Designing a helical minibinder against a tail tape measure protein

A long, mostly nonpolar helical surface poses a problem of fit: with few charged or polar groups to fix the register, a binder has to recognize it largely by shape. The site in this run was such a surface, rich in alanine and valine, on the tail tape measure protein of a Calditrichota bacterium. The structures and binding effects described here were all computed, and none was measured.

The target sequence, possibly a single domain of the protein, was: MGTGMPDPKTIVDSVADGALEVAEAPARVAKNVADVCSIFASEVQGNMETVKGHLPDDPAVLPDVAVKAVGQTVHAGIGIFEGVGKGIMDTVAGVKNQIRRVTG

The starting design, a 90-residue minibinder with two helices, was: SAEERARAVADYARDVSEDVFDLMDSLIGNMGSFTADILDVLRRDAGNPDKLFEDWFDALQNFQSNVLEDLRDFDRRYRRKMRELAEELA

Structure prediction before any mutation:
Amino acid sequence: MGTGMPDPKTIVDSVADGALEVAEAPARVAKNVADVCSIFASEVQGNMETVKGHLPDDPAVLPDVAVKAVGQTVHAGIGIFEGVGKGIMDTVAGVKNQIRRVTG
Amino acid sequence: SAEERARAVADYARDVSEDVFDLMDSLIGNMGSFTADILDVLRRDAGNPDKLFEDWFDALQNFQSNVLEDLRDFDRRYRRKMRELAEELA
């Protein structure tokens, strides 16, 4: 690479593809957090099935499920932060790849 | 110029980042509200399993509807800003 800069078309294409990586980050984030919400809803549905299977004979199931639901909510909230973080990290990786494309 | 395009991308990233944090806040709030609703259903309907199931399902449907609304609003904002960026870069 001793004779000059990358071809101007390569530079324009890399800027455009880097902009596209950034432009698509929200879709990655939305998918990740939608997945967390789907898992959470499925867990709550499972809790409902647990309660239905034990009532009225075993009222102790109610406080047990209540504690579990709170824990599942905390875990889902952490999952939201992790899903956003992964979306950002994937975007950073994509942008880094476009930088390598023009820098060799 | 490349400088003008870089600035447009940076402005887009900042604006969309605000939308992402708004979505996070809304989804976490929806989960908290749903959990509070479920705890109320458990307390209210403990002696009536059929009504407990009915009210639990209604709370779940409301949560899912709120999440879908939040995601649709976010998608609408994001796509508008993406179109504006594309016009700026043209």

Each candidate was made from the baseline, the best design up to that point, and compared with it. Substitutions are always in the binder, and the residues they touched belong to the target.

The first candidate combined F53H and L71V in the second helix, where F53 had rested against target K52 and L71 against target A34. It was expected to be a much weaker binder. No reliable pose emerged, so lost nonpolar surface was only a possible explanation, and neither substitution could be singled out.

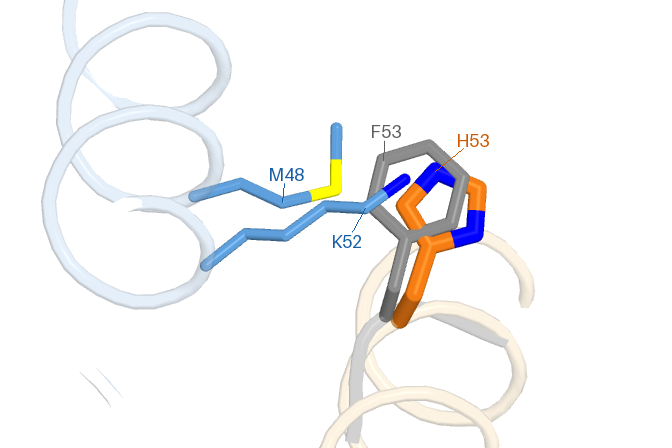
F53H near target M48 and K52, with the old side chain in gray, the new one in orange and target residues in blue. Dashes in these pictures mark polar contacts in a single prediction; a bond that most other predictions lack is treated as absent in the text.

Next came V9Y, Y12L and L85I. V9 had packed against target A19 and V22, while Y12 had covered V22 and A23 and hydrogen-bonded to the A23 backbone. L85 had only grazed A23. The prediction was for a weaker binder. Y9 just brushed target V15, L12 and I85 held no steady contact, and packing shifted farther along the interface. Leucine cannot supply the tyrosine's hydrogen bond, which may have contributed.

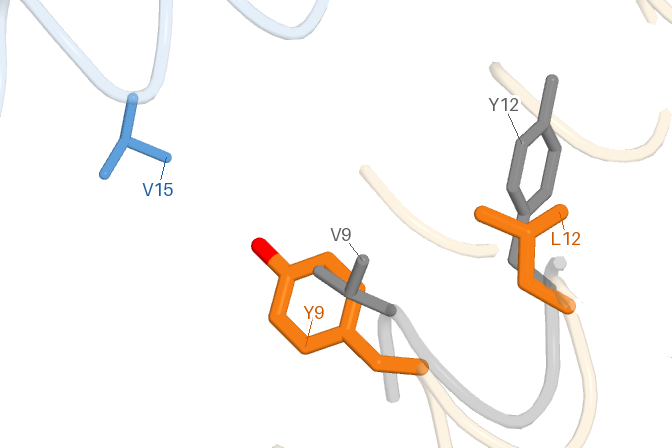
Y12L and V9Y with target V15, the old binder superimposed on the new pose.

L39F and F74I enlarged a side chain that had touched target A66 and shrank one that had lain on target P26 and A30. A much weaker binder was expected, and the complex could not be modelled with confidence. Crowding at one site or lost coverage at the other could have been responsible.

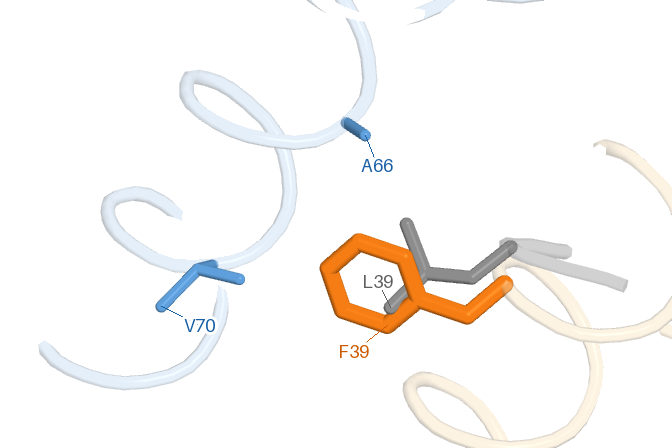
L39F beside target A66 and V70.

L27F was tested alone, at a first-helix leucine that had fitted against target V33 and C37. This candidate was expected to bind much more weakly and had no dependable pose. The likely reading was that this central position had too little room for a rigid aromatic ring.

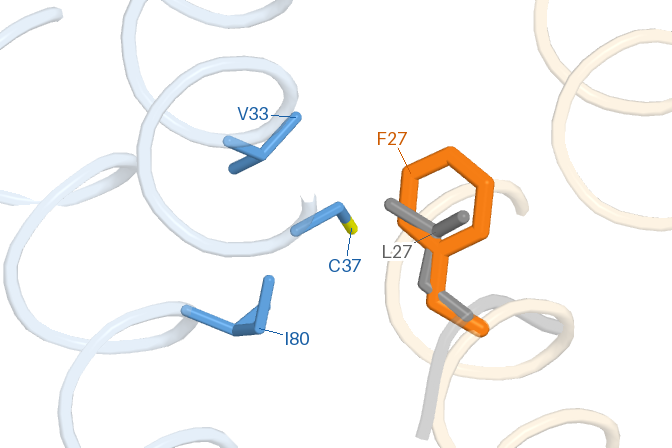
L27F with target V33, C37 and I80, the variant overlaid on the earlier design's pose.

Another candidate brought together L39Y, F63Y and L71I, whose original residues had met target A66, F40 and A34, respectively. It came out as a weaker predicted binder, with an uncertain placement. Burying hydroxyl groups without partners is costly, but the model could not show whether that had happened.

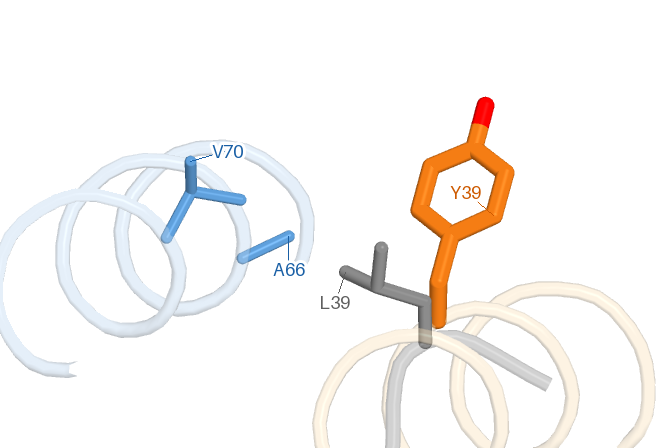
L39Y near target A66 and V70.

F63L, F74M and L89A followed. F63 had packed against target F40 and F74 against P26 and A30, whereas L89 had scarcely reached A19. Binding was expected to be much weaker, and no convincing pose was found. Losing the broad faces of the phenylalanines was a plausible cause, though an untested one.

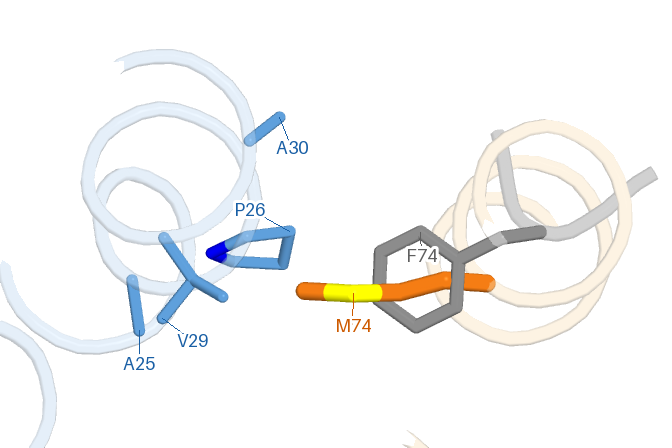
F74M with target A25, P26, V29 and A30.

A2L and M82K lay near the binder's two termini. A2 had made no steady contact, and M82 had leaned on target A23. This pair was expected to make a stronger binder and became the baseline. L2 now packed against target V15, K82 formed a salt bridge with target E24, and the binder's Y78 gained a hydrogen bond to the same glutamate. Both the added nonpolar contact and the charge pairing looked useful, although their shares could not be separated.

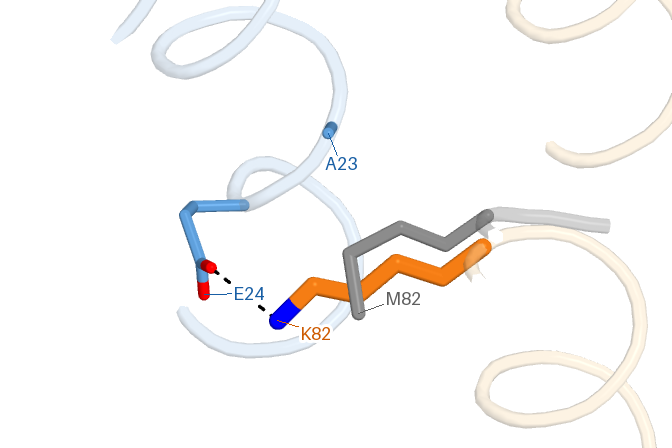
M82K beside target A23 and E24.

The next candidate carried I28W, L52K and L60Q. I28 had sat against target I80 and F81; L52 had lightly touched target V51, L55 and L62, and L60 had skimmed V44. The expectation was a much weaker binder, with no trustworthy pose. A bulky indole and two polar side chains may each have been hard to accommodate in these nonpolar surroundings.

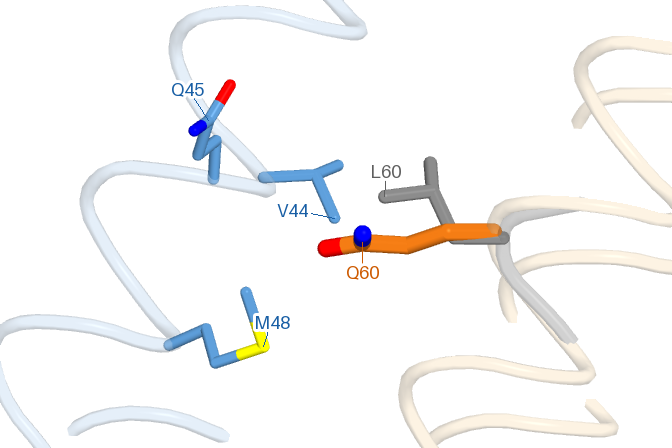
L60Q with target V44, Q45 and M48, the variant placed on the earlier design's pose.

M24I, W56N and F63L altered residues spread along the site. M24 had contacted target I80, F81 and V84, W56 had spanned V44, N47, M48 and V51, and F63 had met F40. Together they gave a much weaker expected binder that could not be placed reliably. Asparagine could hardly replace the tryptophan's broad surface, but the other substitutions may also have mattered.

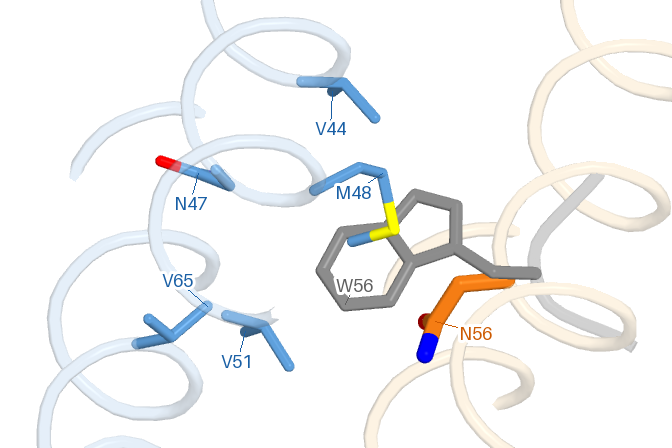
W56N among target V44, N47, M48, V51 and V65.

M31L was a single substitution in the first helix, where methionine had reached target C37, F40, A76 and I80. The candidate was expected to be a stronger binder and was carried forward as the baseline. L31 packed more narrowly, against F40 and A76, and the binder's L60 gained contact with target V44. Leucine perhaps fitted this space more neatly, with less flexibility to lose on binding; the gain did not come from touching more residues at this position.

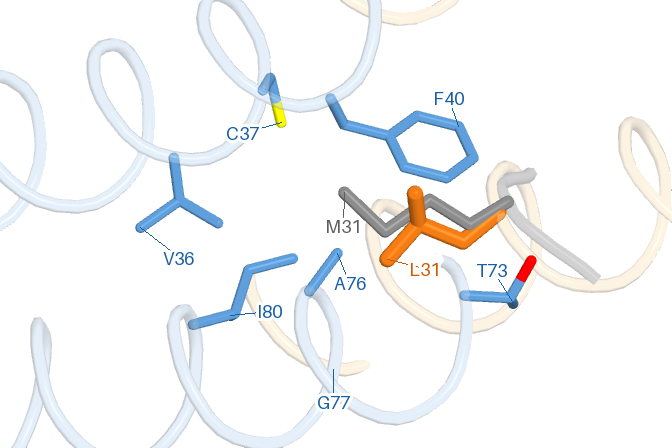
M31L surrounded by target V36, C37, F40, T73, A76, G77 and I80.

I28A and L85D were then tried together. In the current baseline I28 packed against target I80, and L85 made glancing contact with A23. The modelled result was a much weaker binder with no settled pose. Alanine may have left a gap, while aspartate is a poor helix former and could have been repelled by nearby target E24.

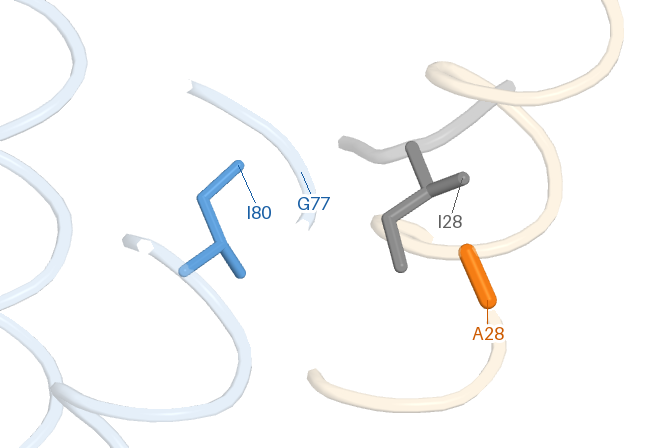
I28A next to target G77 and I80.

Y12I and A13F changed adjacent residues. Y12 had provided its packing on target V22 and A23 and its backbone hydrogen bond, while A13 had barely met V22. Here the binder was expected to be much weaker, and its position was unresolved. As with Y12L, the hydroxyl was gone, although bulk at position 13 offered another explanation.

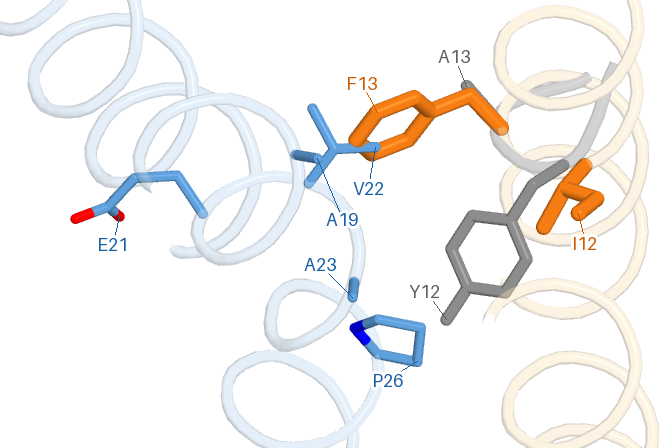
Y12I and A13F with target A19, E21, V22, A23 and P26, the variant superimposed on the earlier design's pose.

V20A trimmed a valine that had rested on target V29 and V84. On its own it made for a weaker predicted binder. A20 instead touched target I88, as did the binder's S17 and F21, while binder T35 lost its packing on target V70. The new contacts apparently did not make up for the fit that valine had provided.

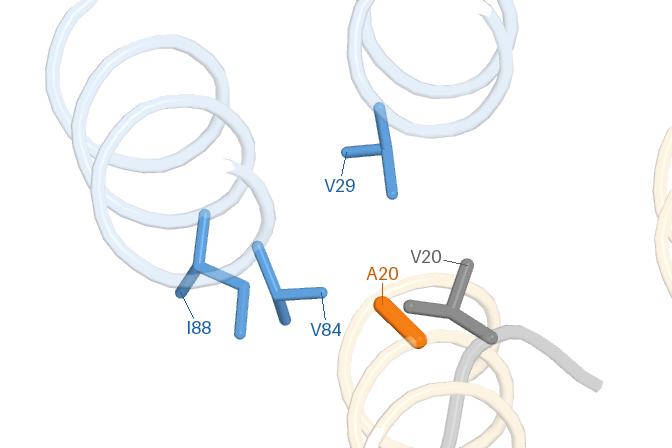
V20A with target V29, V84 and I88.

L52A shortened a residue that had only brushed target V51, L55 and L62. The candidate was expected to be a much weaker binder. A52 did pack against L62, and some new contacts appeared elsewhere, but binder T35, L39 and W56 lost their packing on target T73, A66 and V44, respectively. L52's light contacts did not explain so large an effect; the leucine may have helped hold this end of the binder in register.

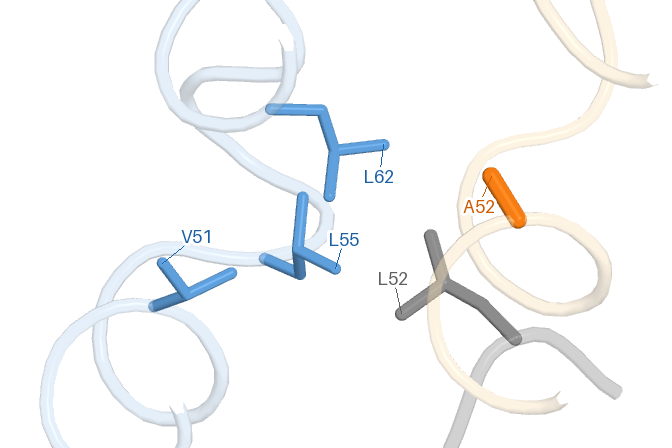
L52A near target V51, L55 and L62.

V16A, L31P and F63L replaced residues that had lain against target P26, against F40 and A76, and against F40, respectively. A much weaker binder was predicted, without a credible pose. Proline in mid-helix probably disrupted the backbone, though the other substitutions also removed packing surface.

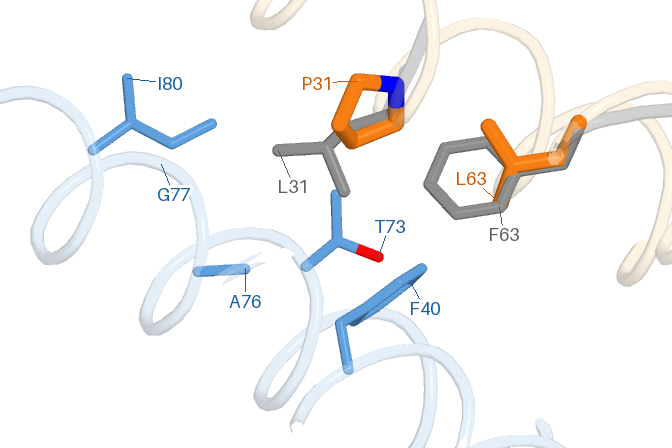
L31P and F63L with target F40, T73, A76, G77 and I80, the variant overlaid on the earlier design's pose.

R5K, V16F and L42F all fell in the first helix. R5 had no steady partner, V16 had touched target P26, and L42 had touched A66. The combination was expected to be a stronger binder and became the baseline. K5 stayed clear of the target, but F16 spread over target A25, P26 and V29, and F42 over L62, V65 and A66. Binder Y12, L52 and F53 also gained packing on target P26, L62 and M48, respectively. The rings probably filled available space, though no substitution was tested separately.

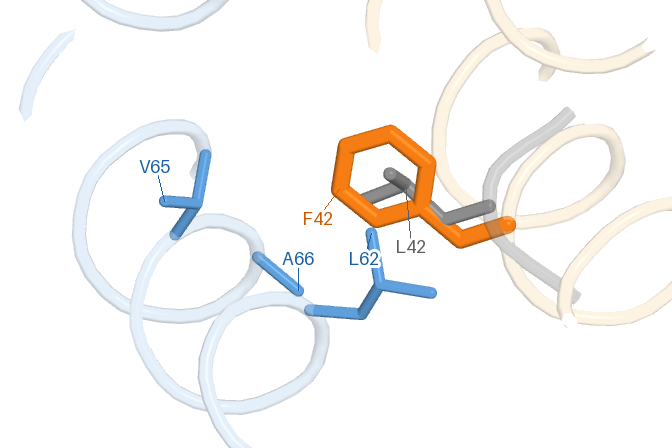
L42F against target L62, V65 and A66.

E3A, M24R and N48D came next. Only M24 had made steady contact, with target I80, F81 and V84. This candidate was expected to bind more weakly. R24 kept I80 and F81 but lost V84, while A3 and the loop residue D48 stayed off the target. A charged group on that nonpolar patch was the likeliest liability.

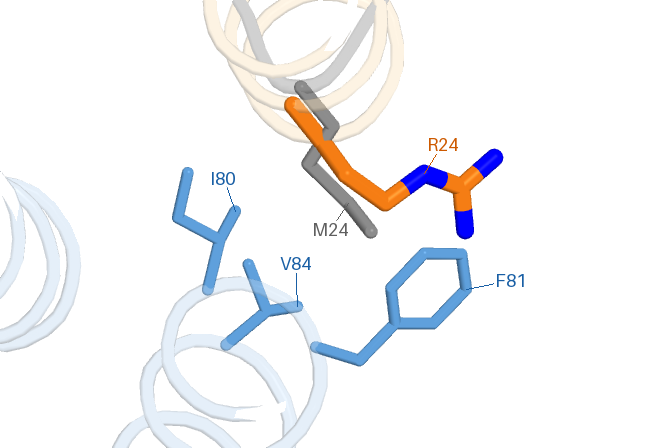
M24R with target I80, F81 and V84.

M24R was also combined with F21E and F57D. Besides M24's contacts, F57 had grazed target M48, and F21 had held no steady contact. The expected outcome was a weaker binder. R24 again missed V84, E21 had no partner, D57 still grazed M48, and binder F53 lost its packing on M48. The repeated result pointed toward the arginine without isolating it.

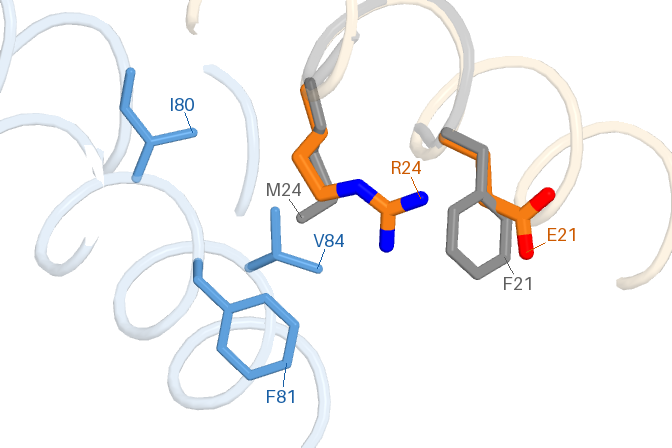
M24R and F21E with target I80, F81 and V84.

The best design therefore carried A2L, R5K, V16F, M31L, L42F and M82K. It was expected to be a much stronger binder than the starting design, and its interface was modelled with confidence.

Its sequence was: SLEEKARAVADYARDFSEDVFDLMDSLIGNLGSFTADILDVFRRDAGNPDKLFEDWFDALQNFQSNVLEDLRDFDRRYRRKKRELAEELA

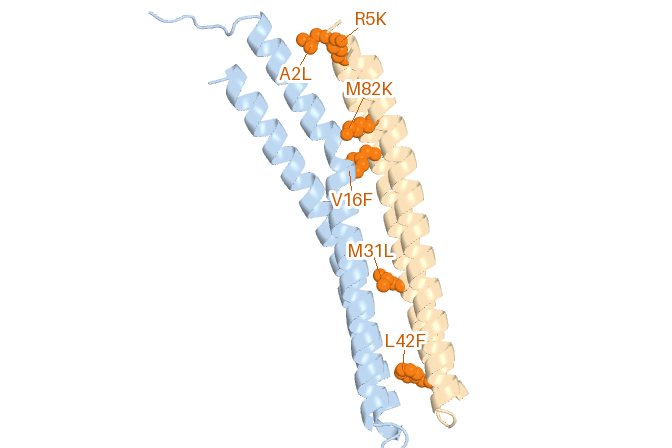
The final complex, with the target in pale blue, the binder in pale orange and side chains that differ from the start as orange spheres.

The predictions favored a continuous nonpolar binder face with side chains sized to each position. Single substitutions gave the clearest evidence: valine over alanine at 20, leucine over phenylalanine at 27, leucine over methionine at 31, and leucine over alanine at 52. Grouped substitutions supported leucine at 2 against target V15, and phenylalanine at 16 and 42 against the patches around target P26 and V65. They also argued, less directly, for keeping binder M24, I28, L39 and L71 and the aromatic F53, W56, F63 and F74.

The favored polar groups had specific partners: binder Y12 with the backbone of target A23, binder T35 with target T73, and binder Y78 and K82 with target E24. The predictions counted against charge on the nonpolar patches, proline within a helix, extra bulk at position 27, and trimming a residue merely because its contacts looked slight.